# Side-chain swaps in a minibinder against a DUF4783 protein

The site on this Sphingobacterium DUF4783 domain-containing protein posed a problem of mixed chemistry. A binder had to cover a hydrophobic helix face and the neighbouring strand while accommodating the charged and amide side chains around them. All structures and binding outcomes described here were computed, not measured.

Target sequence: MLSYMKFLSYCAFILINSLFVHTAAFGHYLREVNTVVKVALPGDDDSLGSISEELKSYLKEGNAKNMAKYFGSNLTLSILGENGVYTKYQSEIMLAAFFNQHKPKTVKLTQASNANNGYQYFTFTLATEQTNYRVFIKIGVGNNNHSIEELRIDKN

Starting 64-residue minibinder: MEERIEDLRKKMSREEIRSFVRNAPLPKTPEMKKIMIEVYEAFLKHPLEPELNKEIEEKIKEIQ

Predicted starting complex, target first:
Amino acid sequence: MLSYMKFLSYCAFILINSLFVHTAAFGHYLREVNTVVKVALPGDDDSLGSISEELKSYLKEGNAKNMAKYFGSNLTLSILGENGVYTKYQSEIMLAAFFNQHKPKTVKLTQASNANNGYQYFTFTLATEQTNYRVFIKIGVGNNNHSIEELRIDKN
Amino acid sequence: MEERIEDLRKKMSREEIRSFVRNAPLPKTPEMKKIMIEVYEAFLKHPLEPELNKEIEEKIKEIQ
């Protein structure tokens, strides 16, 4: 009997990456699962770095559509202290309007942290023609995905 | 950029637009007012129903 939480945690990650029961019947899926498992444990950290570079690029482009790939069904969106909980599409259109009015010129990652509670935090500086902004993004690392739970835009 | 807003508006269901118009907080800062006006004007570019369109127009007027 295996009862240690550390082993259960690894088994859960393997099952999540395997797309569950669908892979049990196929050797092809089992090899794909094995490949993901071999990369996935250190790949979560690599995937984290890739996510921050994608977000940086999307912020620089002012690309709300691509940013929304990381939105869950709802998120907290805050613009200059005005907070709200919005759906994915509501947040996307509001963010698109922000980028239309404040075209990004330069984006820098200023802080990235990984909390043990399953959250990742990124802070960017977003320079526009008139004003510099500070963009804070809180990402929940859930079952099999990463989703933005909070996006805040403040004056720098 | 304007094309993205029109495309995004088309992704939103009637119910989602109605809920947004009726439940979204009234913006307080000039920056948020401009954002919300742009969003509401995108809703009006493809009118849904007279009652909702009137509500949106009144929201824009109230914001301005």

Each trial made one or two swaps in the binder and was compared with the reference, the best design up to that point.

## Trial 1: F20→T and E38→M

In binder helix 2, F20 lay against target Y86, Q90 and M94. In helix 3, E38 touched target A97 and hydrogen bonded to N100 and Q101. In summary, the pair was a predicted setback. T20 kept only a hydrogen bond to Q90, while M38 touched its old partners without bonding to them. Lost aromatic packing or lost hydrogen bonds could have been responsible.

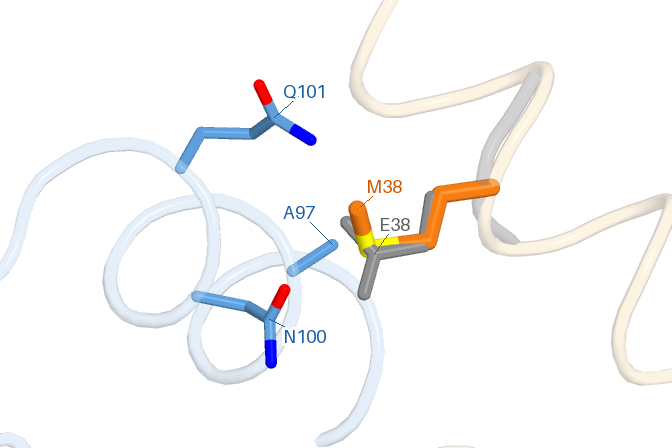
E38→M beside target A97, N100 and Q101, with the old side chain gray, the new one orange and target residues blue. Only one of the repeated predictions is pictured each time, with dashes for its possible hydrogen bonds; the text follows the consensus of the predictions, so the two can differ.

## Trial 2: M1→F

The binder's N-terminal M1 only grazed target N100. With M1→F, the binder was predicted to underperform the reference by a wide margin. F1 settled against target A96, A97 and N100, but binder I5 lost A97 and binder K11 lost its salt bridge to target E92. The ring may have displaced helix 1.

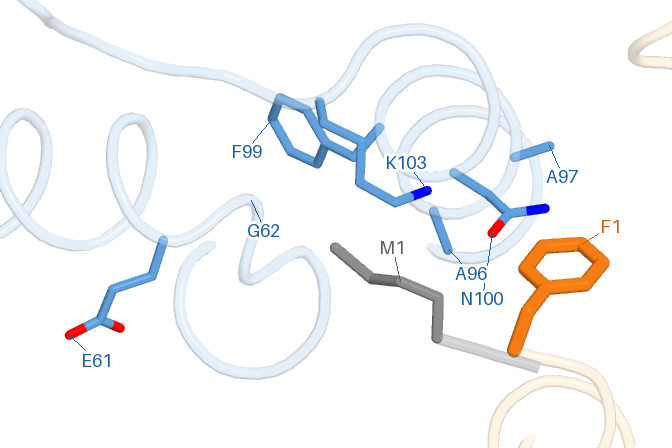
M1→F with target A96, A97, N100 and neighbouring residues.

## Trial 3: K28→E and K34→E

Binder K28, in a loop, and K34, in helix 3, made backbone hydrogen bonds to target E82 and Q101, respectively. Carrying both swaps, the binder formed a modelled interaction about as strong as the reference's, and neither was kept. Both bonds survived charge reversal, presumably because they did not involve the binder's side chains.

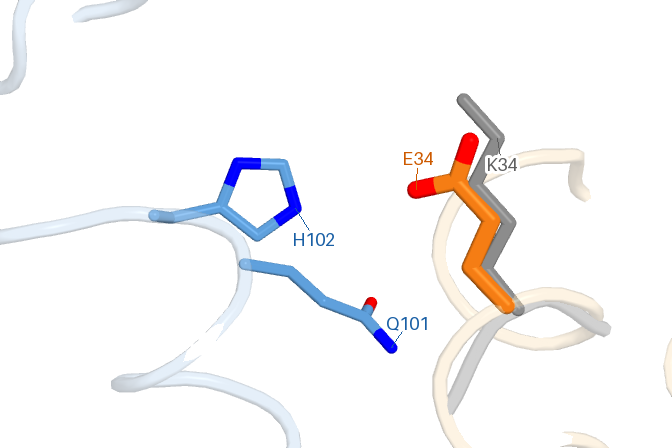
K34→E beside target Q101 and H102.

## Trial 4: F20→V

This swap alone removed the binder ring that covered target Y86, Q90 and M94. The prediction amounted to a large setback. V20 reached only Q90, and binder K11 lost target Y89 and E92. Like threonine, valine was probably too small to span the patch, despite being hydrophobic.

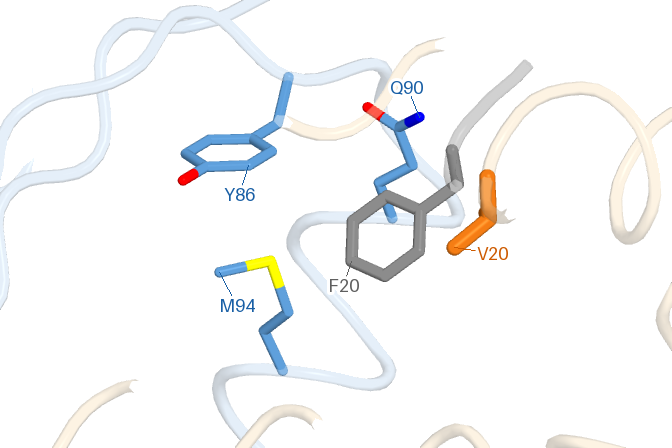
F20→V with target Y86, Q90 and M94.

## Trial 5: R9→V

In binder helix 1, R9 made only glancing contact with target I93. The binder with R9→V was predicted to fall far short of the reference. V9 was equally peripheral, although binder M12 and E16 lost packing against target Q90. The contacts at position 9 did not explain so large a loss.

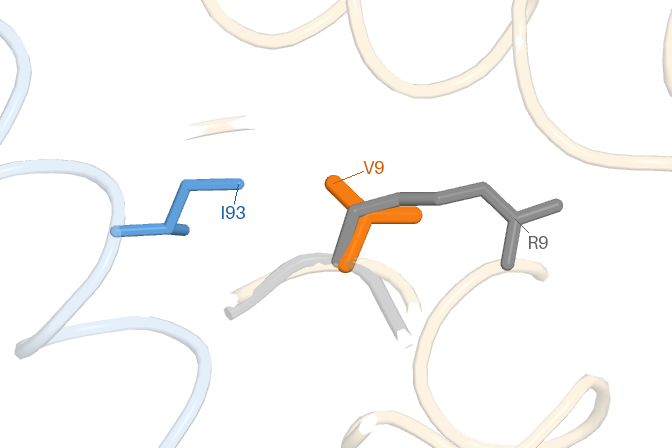
R9→V near target I93.

## Trial 6: P27→V and M32→N

Binder loop residue P27 brushed target E82, while M32 in helix 3 rested on target I79, E82 and M94. Carrying these swaps, the binder formed a far weaker computed interaction than the reference. V27 remained marginal. N32 hydrogen bonded to E82 and the I79 backbone but gave up packing on I79 and M94. Either that trade or a loop loosened without proline could have been costly.

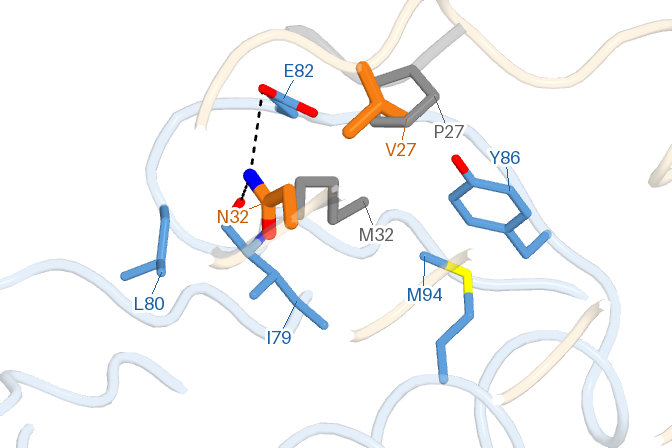
M32→N and P27→V with target I79, L80, E82, Y86 and M94.

## Trial 7: R4→S and L48→K

In binder helix 1, R4 hydrogen bonded to the backbone of target G62, whereas binder loop residue L48 had no lasting target contact. Overall, this was a large predicted setback. Neither new residue engaged the target, and binder K11 lost its salt bridge. Serine was probably too short to replace arginine, though an effect of K48 could not be excluded.

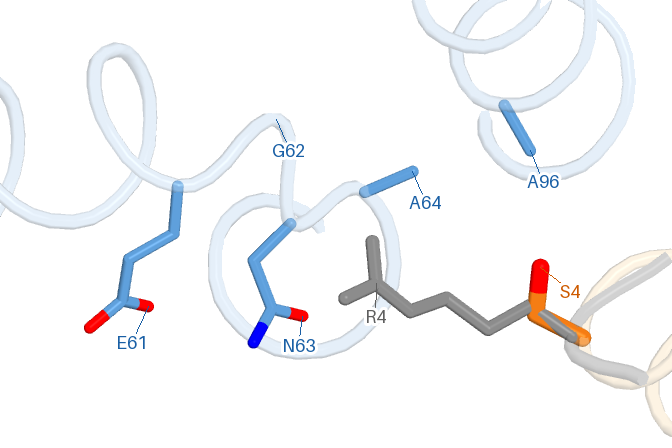
R4→S near target E61, G62, N63, A64 and A96.

## Trial 8: L8→M and I35→M

Binder L8, in helix 1, touched target E92 and I93. In helix 3, I35 sat among target I79, M94, A97 and F98. The binder with both methionines greatly underperformed the reference in the prediction. M8 added target A96, M35 exchanged M94 for target Q101, and binder K11 lost both its partners. The longer, flexible chains may have fitted poorly, but their effects were not separated.

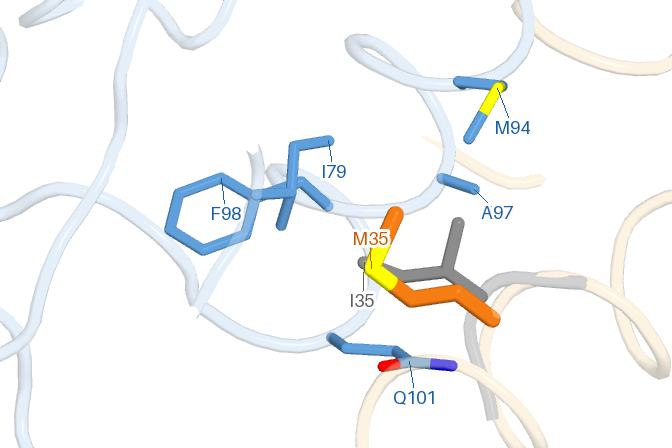
I35→M with target I79, M94, A97, F98 and Q101.

## Trial 9: R4→H and E38→L

Binder R4 had bonded to target G62, and binder E38 to target N100 and Q101. Carrying both swaps, the binder roughly matched the reference in predicted strength, and they were not adopted. H4 touched target K65 and hydrogen bonded to E92, while L38 lay against target A97 and N100. These contacts may have offset the lost bonds, which included the salt bridge from binder K11.

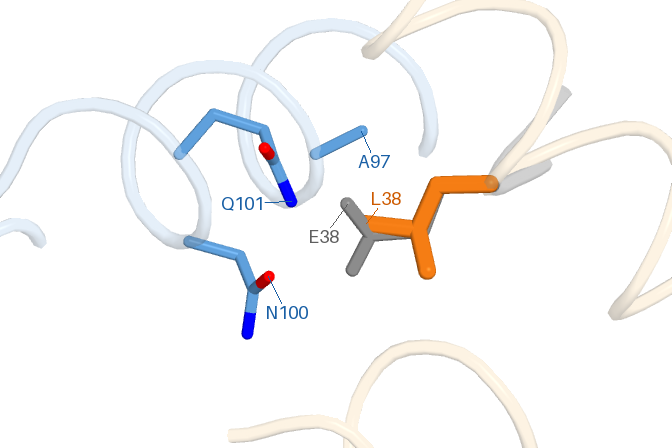
E38→L beside target A97, N100 and Q101.

## Trial 10: I35→L

Binder I35, nestled among target I79, M94, A97 and F98, was replaced by its isomer. The result was a predicted setback. L35 retained all those partners, so the contacts offered little explanation. Isoleucine's branching may have suited this hydrophobic surface better.

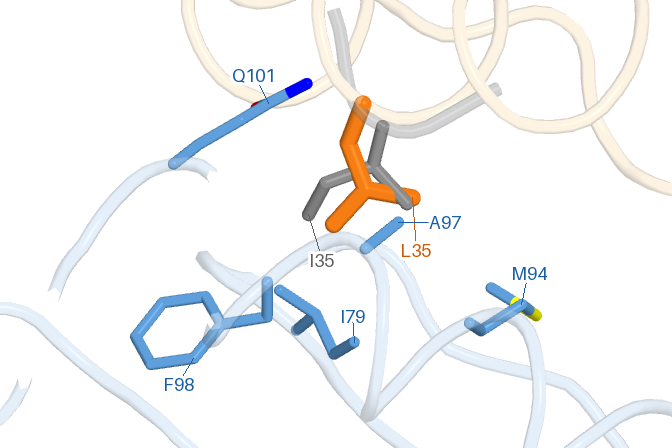
I35→L with target I79, M94, A97, F98 and Q101.

## Trial 11: I5→V

In binder helix 1, I5 leaned on target I93, A96 and A97. The binder with I5→V was expected to bind about as well as the reference, which remained the starting design. V5 kept the same partners, suggesting that the extra carbon contributed little.

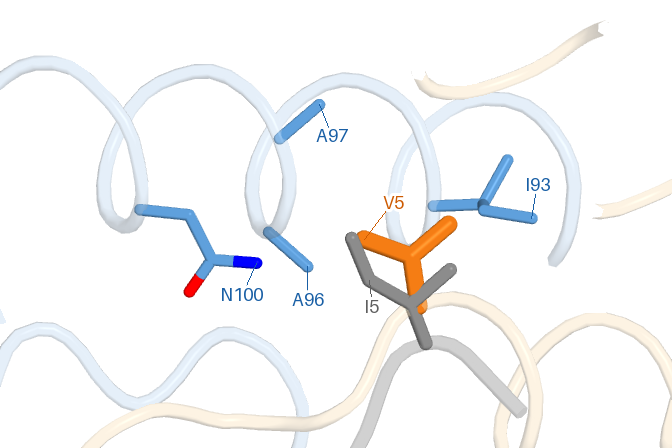
I5→V with target I93, A96, A97 and N100.

## Trial 12: E16→Y and E38→Q

In binder helix 2, E16 lay against target T87, Y89 and Q90, bonding to T87 by its side chain and Q90 by its backbone. Binder E38 bonded to target N100 and Q101. Carrying these swaps, the binder formed a much weaker modelled interaction than the reference. Y16 had no persistent target contact, whereas Q38 kept the Q101 bond. Position 16 seemed the likelier cause, although it was never changed alone.

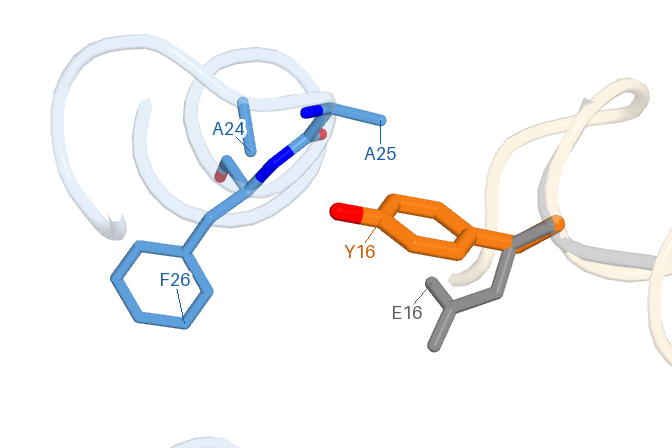
E16→Y with target A24, A25 and F26, the old binder superimposed on the new pose.

## Trial 13: M1→S and T29→S

Binder M1 skimmed target N100, and binder loop residue T29 touched target E82, hydrogen bonding through both backbone and side chain. In summary, the pair was a predicted improvement and entered the reference. S1 lightly touched target N100 and K103, while S29 kept both bonds without the packing. Less bulk at the edges may have helped, but neither swap could be credited individually.

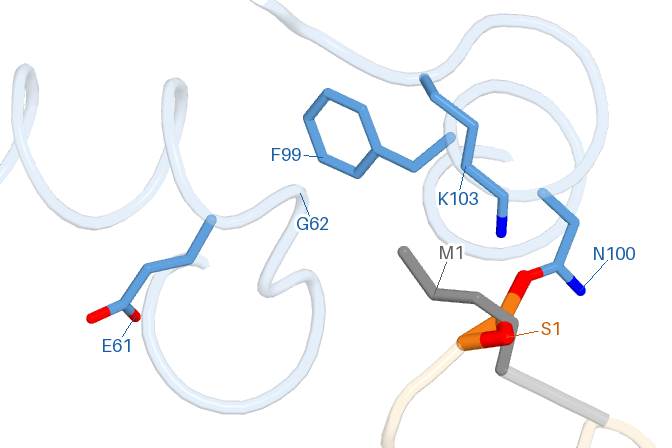
M1→S near target E61, G62, F99, N100 and K103.

## Trial 14: S19→L

In binder helix 2, S19 had only faint contact with target Q90. The binder with S19→L was predicted to underperform the new reference. L19 found no stable partner on the target, and the contacts gave no clear reason for the decline.

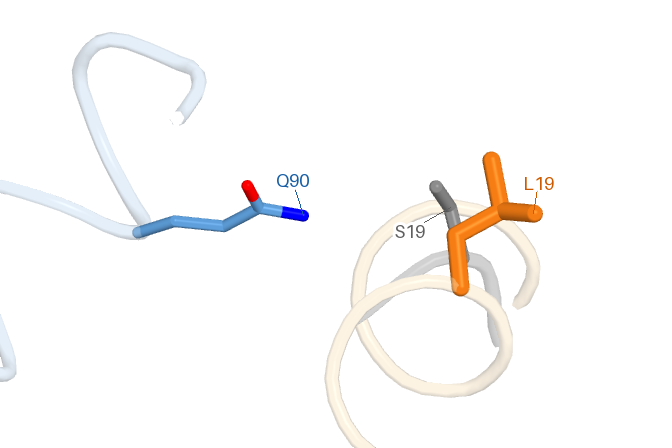
S19→L near target Q90.

## Trial 15: L8→A

Binder L8 rested on E92 and I93 of the target helix. Carrying L8→A, the binder formed a stronger predicted interaction than the reference and replaced it. A8 kept both partners, while binder R4 bonded to the backbones of target E61 and G62 and touched N63. Binder E3 no longer lay near the like-charged E92, although binder I35 lost target A97. Alanine probably let helix 1 seat more comfortably than leucine or methionine did.

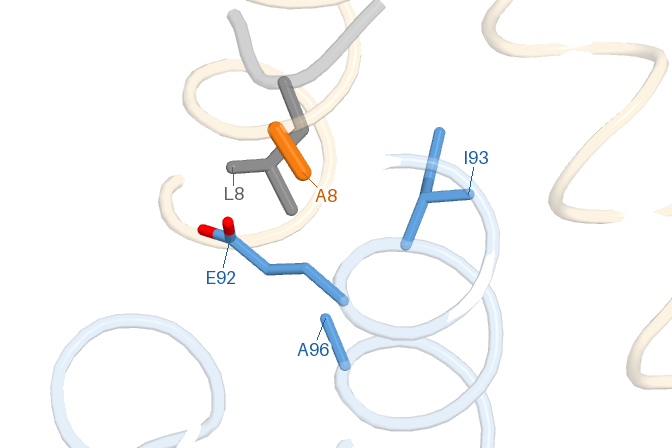
L8→A with target E92, I93 and A96.

## Trial 16: M32→Q

In the reference, binder M32 now touched target I79 and E82. The prediction for M32→Q was an essentially neutral change, and methionine stayed. Q32 lay against target L80 and G81 and bonded to the L80 backbone. Binder K28 and S29 lost their hydrogen bonds to E82, but K28 gained a salt bridge to it. The gains and losses apparently balanced.

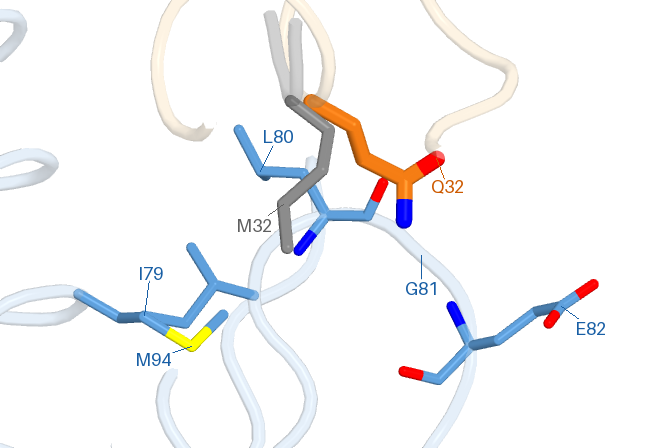
M32→Q with target I79, L80, G81, E82 and M94.

## The design with M1→S, L8→A and T29→S

The best design came from trial 15. It was predicted to bind far better than the starting design, with a confidently modelled interface.

Final sequence: SEERIEDARKKMSREEIRSFVRNAPLPKSPEMKKIMIEVYEAFLKHPLEPELNKEIEEKIKEIQ

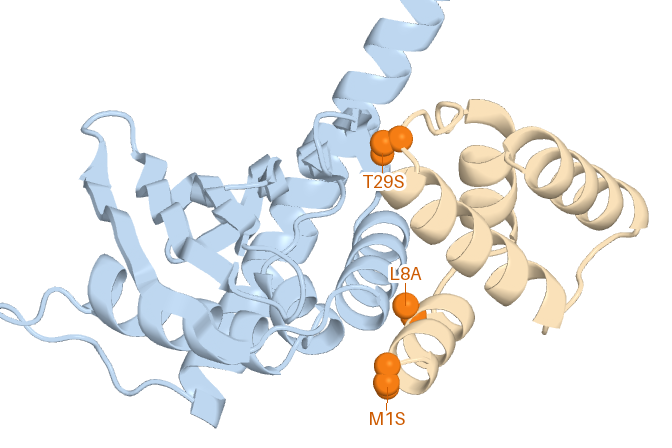
The final complex, with the target pale blue, the binder pale orange and the side chains of M1→S, L8→A and T29→S as orange spheres.

The predictions favored a hydrophobic centre, with binder I5, M12, F20, I35 and V39 covering the region around target I79, Y86, I93, M94 and F98. Position 20 did best with its aromatic ring and position 35 with isoleucine, whereas position 5 accepted valine. Alanine was preferred at position 8, and serines at positions 1 and 29 were favored as a pair.

Around that centre, the favored design kept polar links from binder R4 to the target's G62 loop, E16 to target T87, K11 to target E92, and S29 to target E82. Binder positions 28 and 34 tolerated charge reversal, position 32 accepted glutamine, and H4 with L38 was neutral. The predictions argued against shrinking F20, or placing phenylalanine at position 1, valine at 9 or leucine at 19. Paired swaps also cast doubt on S4, Y16 and N32. On this target, the fit of a side chain appeared to matter more than its reach.